The target is a bacterial diguanylate cyclase, or possibly one domain of it, with the sequence: MKVAFTSRGNSLDSEFDQVFGRAMYFIVYDTETNESETLENMAGVESAHGAGISAAKKIVDAKVEALVTGNCGPNAFNVLSGNGIKIYISNSKTVREALEEFKEGKLQTSNSPTKGGHWR

The starting design is a minibinder of 74 residues: SREKEREAEEMLAEIIKENGLDKASATALTVALQEFFPKGGTVDDLRQMFKDILGKDYENAREGFDELYEALKQ

The predicted pose of the binder on its target:
């Protein structure tokens, strides 16, 4: 399966980004091949409005089954969950740590948006 | 007004149908429009959001979106 992670850099050893819509990168990891690829989200970082919606569209277009992030606002949640993406919450420091937590089944799914989202 | 919101939502649904936009696009555009009304953004902000969502596909539906923007300005 393919899983996306919010990242501040372009590799698995990068800092995990807690904020979904304005993360500069998404690391997409394939659990079957153990290969990863990096998606850039630079335009979303610069958007005044709708960063979470645009970022969610990118995740859906990447054909992943799951997203691991720290916070997900209501608009991003609606786009992601409306397209069958499972959302997991992690407070790990690196993407690799979040990946290991995901593989071990330690992460909780989000069944509702994060309250008070100001990162749009 | 709520009537203006419903009209805009109907126009967007027609744009989606007429241009054969996929589910990911339809969902993202709909959420963006629904967020626009309570947040009170500008039409220019909404246009940029739709462009960011659709990328290259925006031009194919541009006439429908231009009609939507004009309706919102009234």

The site on the target combines helical residues with a loop carrying S47, H49 and G50. It offers hydrophobic surface at I53, V60 and V79, bordered by polar and charged residues such as K57, D61, N75 and N83. The binder's second helix lies across it, with A24 against target K57 and V60, T27 and A28 against target V79, and V31 against target I53, N75 and V79. Binder K23 and E35 hydrogen-bond to the target's G82 backbone and N75, respectively. From the third helix, D45, M49 and D52 meet the target loop, while the binder's own I53 touches target I53 and K57.

All structures here are computed, and every effect rests on a model's assessment of the interface rather than on measurement. Each step mutates the baseline, the best design up to that point.

The first step is A28F+D45H+D52S. In the baseline, A28 rests on target V79, D45 packs against and hydrogen-bonds to target H49, and D52 hydrogen-bonds to target S47. The combination is predicted to impair binding severely, and the model cannot place the variant with confidence. A phenyl ring may not fit where a methyl group sat, and both aspartate hydrogen bonds are put at risk, but these causes cannot be separated.

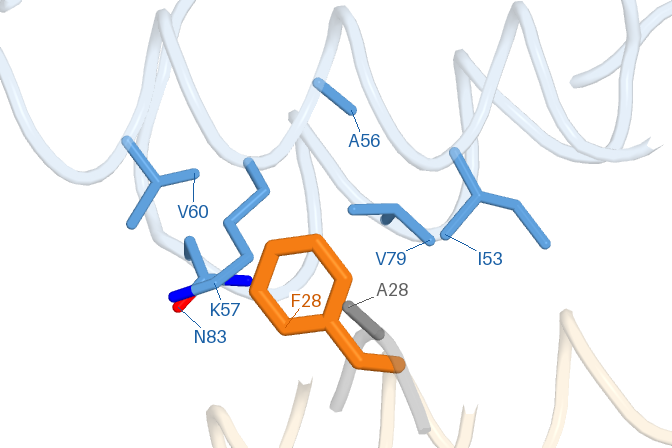
A28F is shown among target I53, K57, V60 and V79, with the old side chain gray, the new one orange and target residues blue. Dashes in these pictures mark polar contacts in a single prediction; the text follows the consensus of the predictions, so the two can differ.

Step two, K23T+A24W+S25Q, alters the beginning of the second helix. K23 bonds to the backbone of target G82, A24 sits against target K57 and V60, and S25 only grazes that same lysine. Predicted binding is greatly weakened relative to the baseline, with no reliable docked structure. Tryptophan in place of a closely packed alanine is a plausible cause, although threonine may also be too short to keep the bond made by K23.

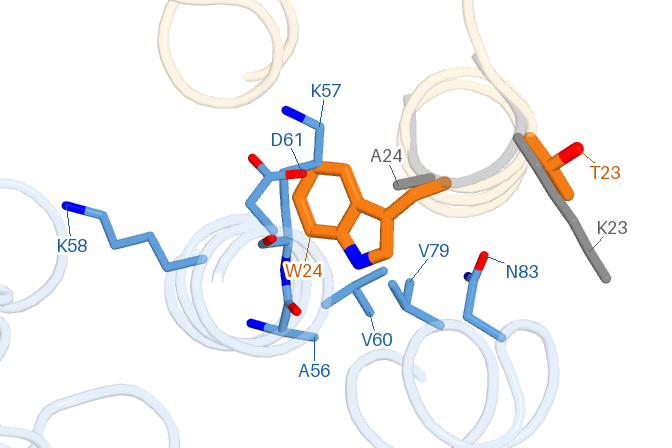
A24W and K23T are shown laid onto the earlier design's pose, near target K57, V60, D61 and N83.

Step three makes the single mutation A24L, again at the alanine facing target K57 and V60. In the model, this variant performs far worse than the baseline and finds no dependable position on the target. Leucine is hydrophobic and favors helices, so size is the likely problem: the binder's helix seems to approach too closely here to admit a larger side chain.

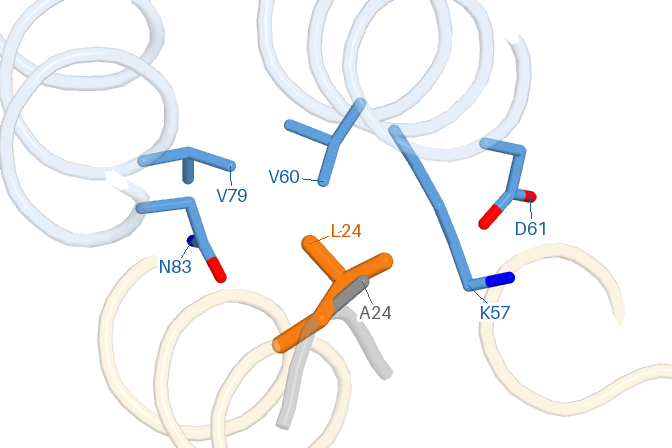
A24L is shown with target K57, V60, D61, V79 and N83.

In step four, K23V+A28L+E35D changes the residues that contact target G82, V79 and N75, respectively. The variant is expected to bind much more weakly than the baseline, and its placement is uncertain. Valine cannot donate a side-chain hydrogen bond as lysine does, and leucine may crowd target V79. Both variants that enlarge A28 have fared badly, though each carries other mutations.

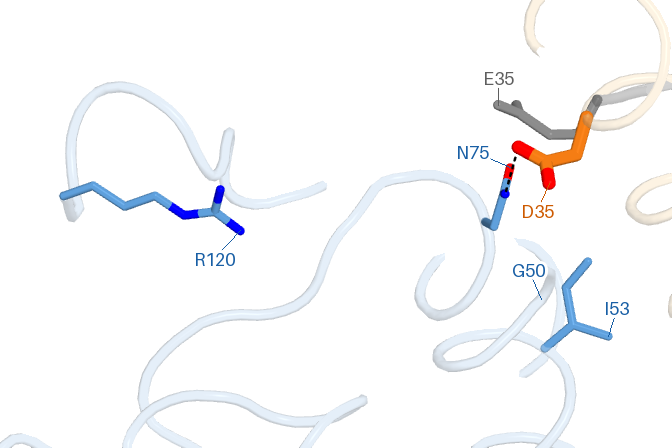
E35D is shown near target G50, I53, N75 and R120.

Step five is G41L, in a binder loop where the glycine has no consistent contact with the target. This mutation is predicted to improve binding by a large margin, and the variant becomes the baseline. The new leucine packs against target H49. A histidine ring has a flat face that suits a hydrophobic partner, and the leucine appears to extend the interface into previously empty space without displacing anything.

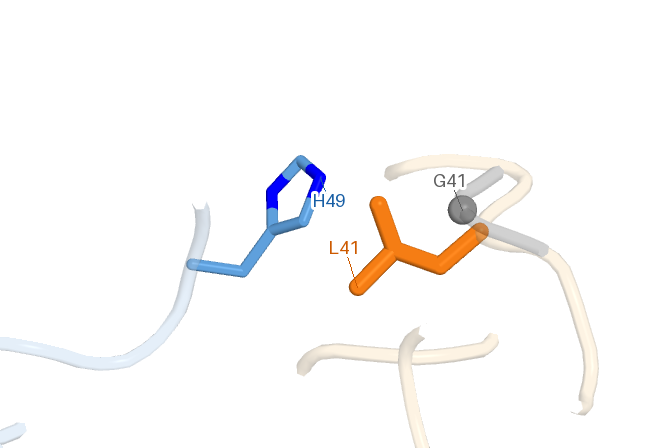
G41L is shown beside target H49.

Step six combines A24K+L41Q+M49Y. A24 lies against target K57 and V60, its backbone now also bonding to target N83, while L41 and M49 both pack on target H49. The prediction is for greatly weakened binding, and no trustworthy complex emerges. Lysine would bring bulk and positive charge beside target K57, consistent with the earlier difficulty in enlarging A24. Disturbing the hydrophobic cover of the histidine could add to the loss.

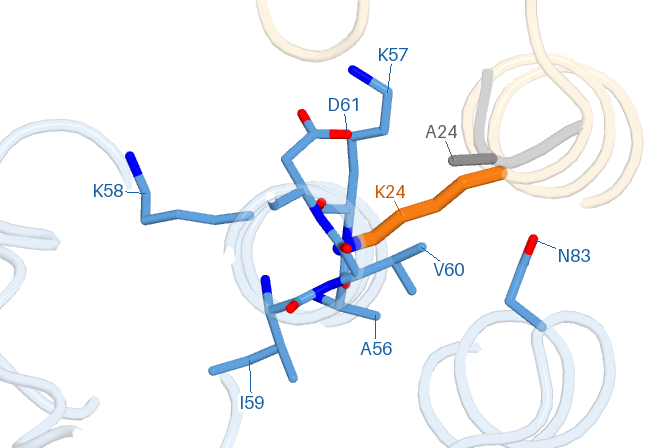
A24K is shown laid onto the earlier design's pose, near target K57, V60, D61 and N83.

Step seven is E35D+Y69F. E35 hydrogen-bonds to target N75, whereas Y69, in the fourth helix, has no regular target contact. The modelled variant performs better than the baseline, and both mutations are carried forward. D35 keeps the hydrogen bond and also packs against the asparagine, while F69 stays off the interface. The shorter acid may hold its partner more snugly, or phenylalanine may help the binder's fold. In either case, E35D now seems an unlikely cause of the loss in step four.

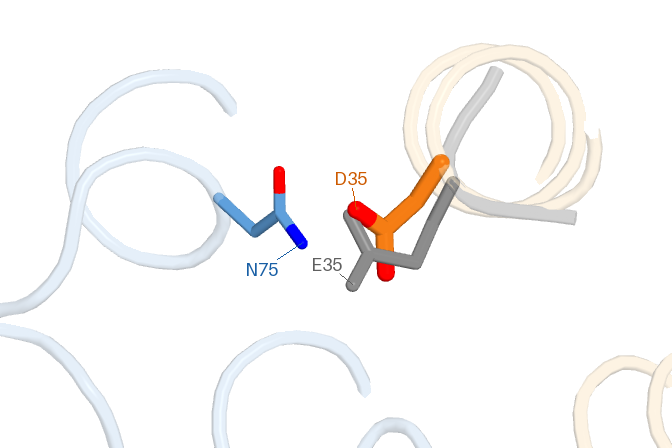
E35D is shown beside target N75.

Step eight, R2E+G55E, places glutamates in the first helix and in the loop after the third. Neither original residue touches the target consistently. The variant is predicted to bind far more weakly than the baseline and cannot be docked with confidence. The contacts do not explain this, although an indirect effect on the binder's fold or charge is possible.

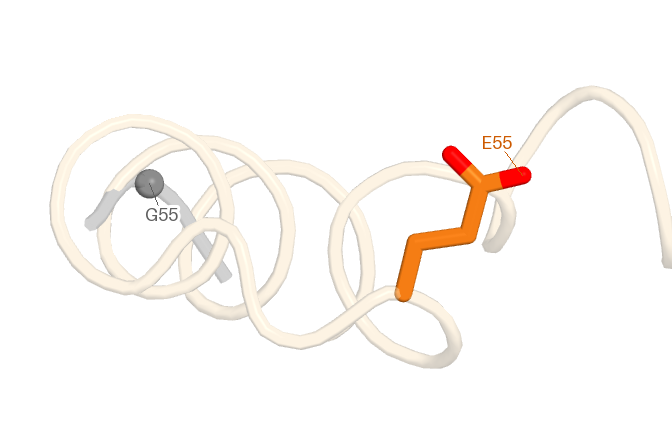
G55E is shown laid onto the earlier design's pose, with no target residue near enough to be drawn.

Step nine pairs the same loop mutation with a different change in the first helix, giving E18A+G55E. Like G55, E18 has no lasting target contact. The pair makes no appreciable difference to predicted binding and is not kept. E55 forms a salt bridge with target K58, while A18 remains out of contact. An exposed salt bridge may gain little over interaction with water, or E18A may offset it. Since E55 is tolerated here, suspicion for step eight shifts toward R2E or that particular combination.

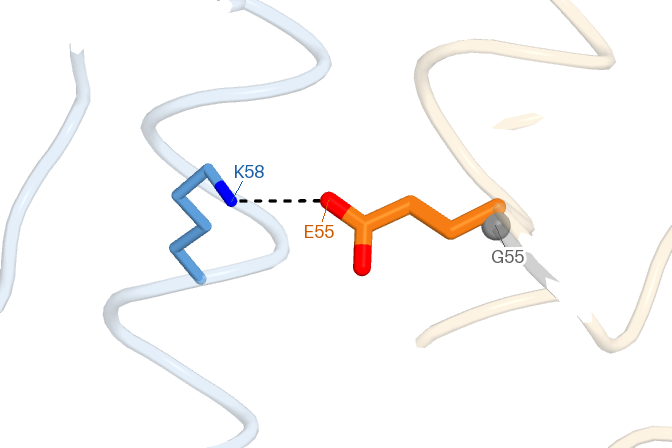
G55E is shown beside target K58.

In step ten, P38E+G55E+E63P again involves only residues without steady target contacts, located in the second helix, the loop and the fourth helix. Computed binding is improved, and this variant becomes the baseline. E55 again pairs with target K58, and binder M49 gains packing against target G50, but E38 and P63 stay clear of the target. Because the salt bridge brought no net gain in step nine, it cannot simply take the credit. Removing one proline and introducing another may subtly adjust how the helices sit.

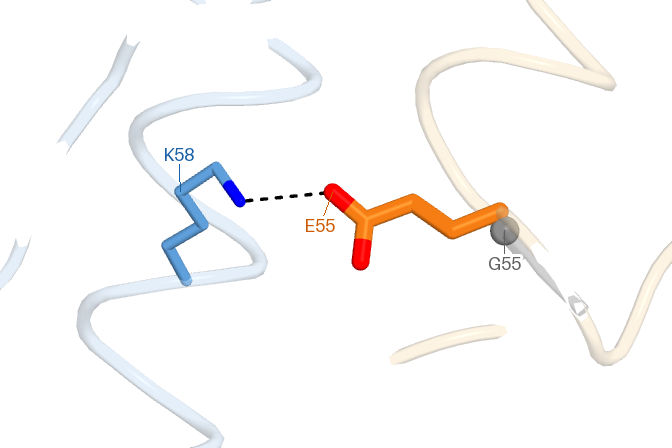
G55E is shown together with target K58.

Step eleven is E9S+T27V+L41F. E9 is off the interface, T27 packs on target V79 and in this baseline hydrogen-bonds to target N83, and L41 rests on target H49. According to the model, the variant performs much worse than the baseline. V27 preserves the packing but lacks the hydroxyl group, and the bond to the asparagine disappears. F41 still meets the histidine, binder D45 regains a hydrogen bond to it, and S9 makes no contact. The lost threonine bond is the most visible explanation, though the other mutations may contribute.

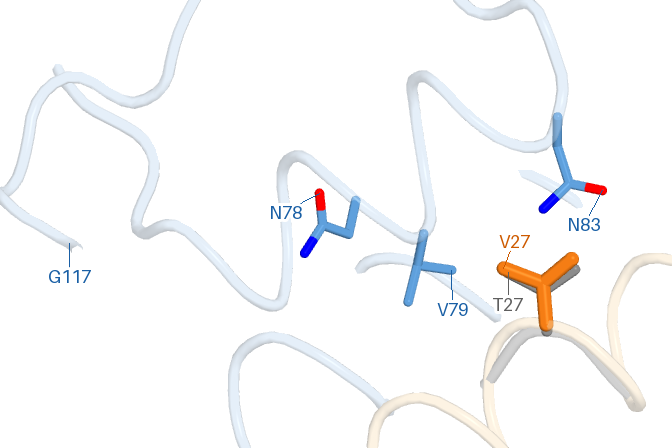
T27V is shown near target N78, V79, N83 and G117.

Step twelve, T30I+D35N, changes a threonine with no persistent target contact and the aspartate bonded to target N75. The variant is expected to bind more weakly than the baseline. N35 still hydrogen-bonds to that asparagine and packs against it, and I30 gains no partner, so no lost contact accounts for the decline. A charged carboxylate may be a better acceptor than a neutral amide, or isoleucine may be poorly suited to position 30.

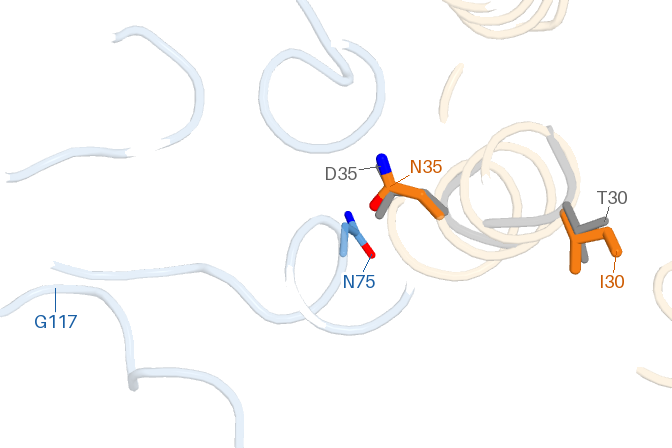
D35N and T30I are shown with target N75 and G117.

Step thirteen introduces A32H alone, at a second-helix residue that only brushes target I53. The mutation is expected to impair binding severely, and the model no longer settles on a convincing complex. Light contact need not mean spare room. The alanine likely occupies a narrow gap, where a bulky, polar ring would disturb either the interface or the binder's own packing.

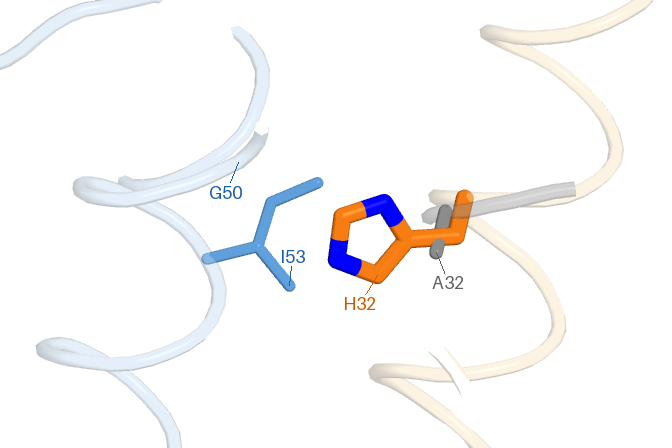
A32H is shown near target G50 and I53.

Step fourteen is A28G+Q34M, where A28 packs on target V79 and Q34 has no regular partner on the target. Binding is predicted to be greatly weakened. G28 only skims target I53 and V79, M34 contacts nothing consistently, and the backbone hydrogen bond from binder I53 to target K57 is lost. Glycine removes a packing methyl group and tends to destabilize helices. Together with the larger replacements, this suggests that alanine is well sized for position 28, although no variant changes it alone.

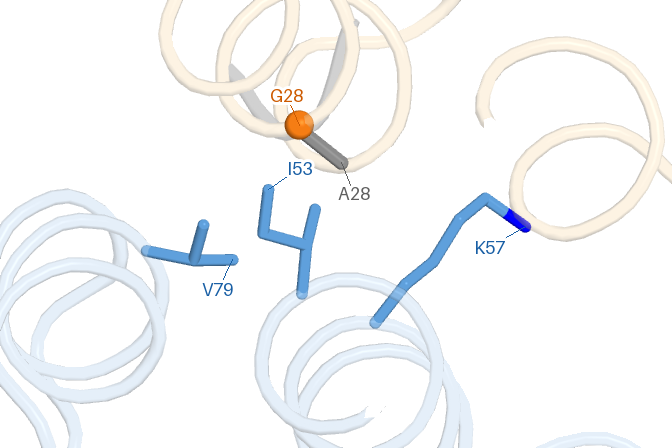
A28G is shown among target I53, K57 and V79.

Step fifteen makes T30Q, at the threonine that lacks a steady target contact. The modelled variant performs on par with the baseline, which is retained. Glutamine likewise stays out of contact, so the position appears to accept another polar residue. This does not resolve step twelve, since isoleucine is chemically quite different.

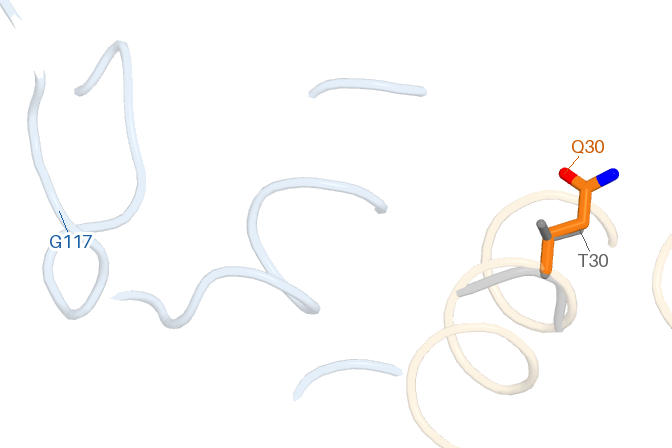
T30Q is shown near target G117.

Step sixteen is S25W, replacing a serine in marginal contact with target K57. The variant is predicted to bind much more weakly than the baseline. The tryptophan does pack against the lysine, but binder I53 loses both its packing and its backbone hydrogen bond to that residue. The large ring apparently displaces a better arrangement, so the new contact costs more than it provides.

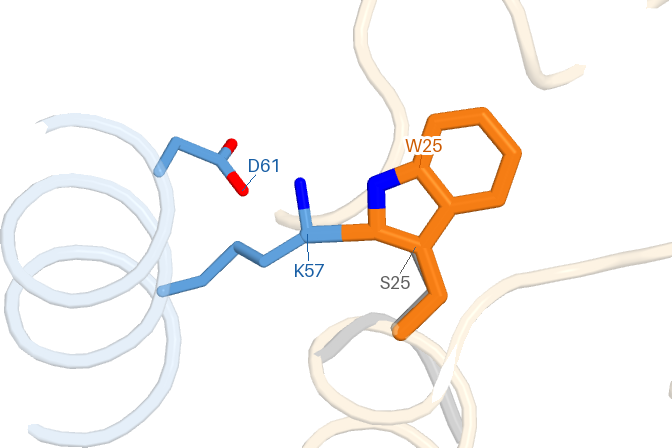
S25W is shown with target K57 and D61.

Step seventeen is A24W+M49L. A24 lies against target K57 and V60, and M49 against target H49 and G50. The pair is predicted to impair binding severely, leaving no confidently placed complex. Every enlargement of A24 has had this result, which makes crowding the likeliest reason and leaves the effect of M49L unknown.

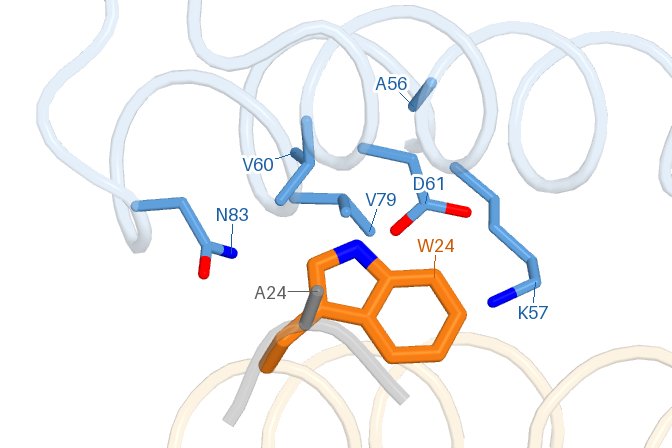
A24W is shown among target K57, V60, D61, V79 and N83.

The best design is therefore the baseline from step ten, carrying E35D+P38E+G41L+G55E+E63P+Y69F. It is predicted to bind far better than the starting design, with a confidently modelled interface. Its sequence is: SREKEREAEEMLAEIIKENGLDKASATALTVALQDFFEKGLTVDDLRQMFKDILEKDYENARPGFDELFEALKQ

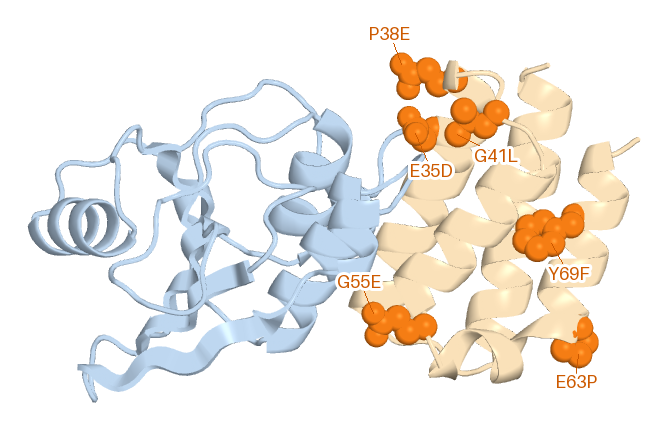
The whole final complex is shown with the target pale blue, the binder pale orange and the side chains that differ from the start as orange spheres.

For this target, the predictions favor a binder helix that lies close against target I53, K57, V60 and V79. That means small residues at binder positions 24, 25, 28 and 32, with V31 providing hydrophobic packing. Bulky side chains at those small positions are best avoided, as is probably glycine at 28. At the edge of this patch, the favored design keeps K23 for the target's G82 backbone, a threonine hydroxyl at 27 for target N83, and an aspartate at 35 for target N75, although each was tested only alongside other mutations.

The clearest predicted gain comes from leucine at binder position 41, which joins D45 and M49 around target H49, while binder D52 bonds to target S47. Binder I53 should keep its packing and backbone bond to target K57, and a glutamate at 55 can pair with target K58, with uncertain benefit. Overall, the predictions favor adding hydrophobic contact at the open rim of the site while preserving the close fit at its center.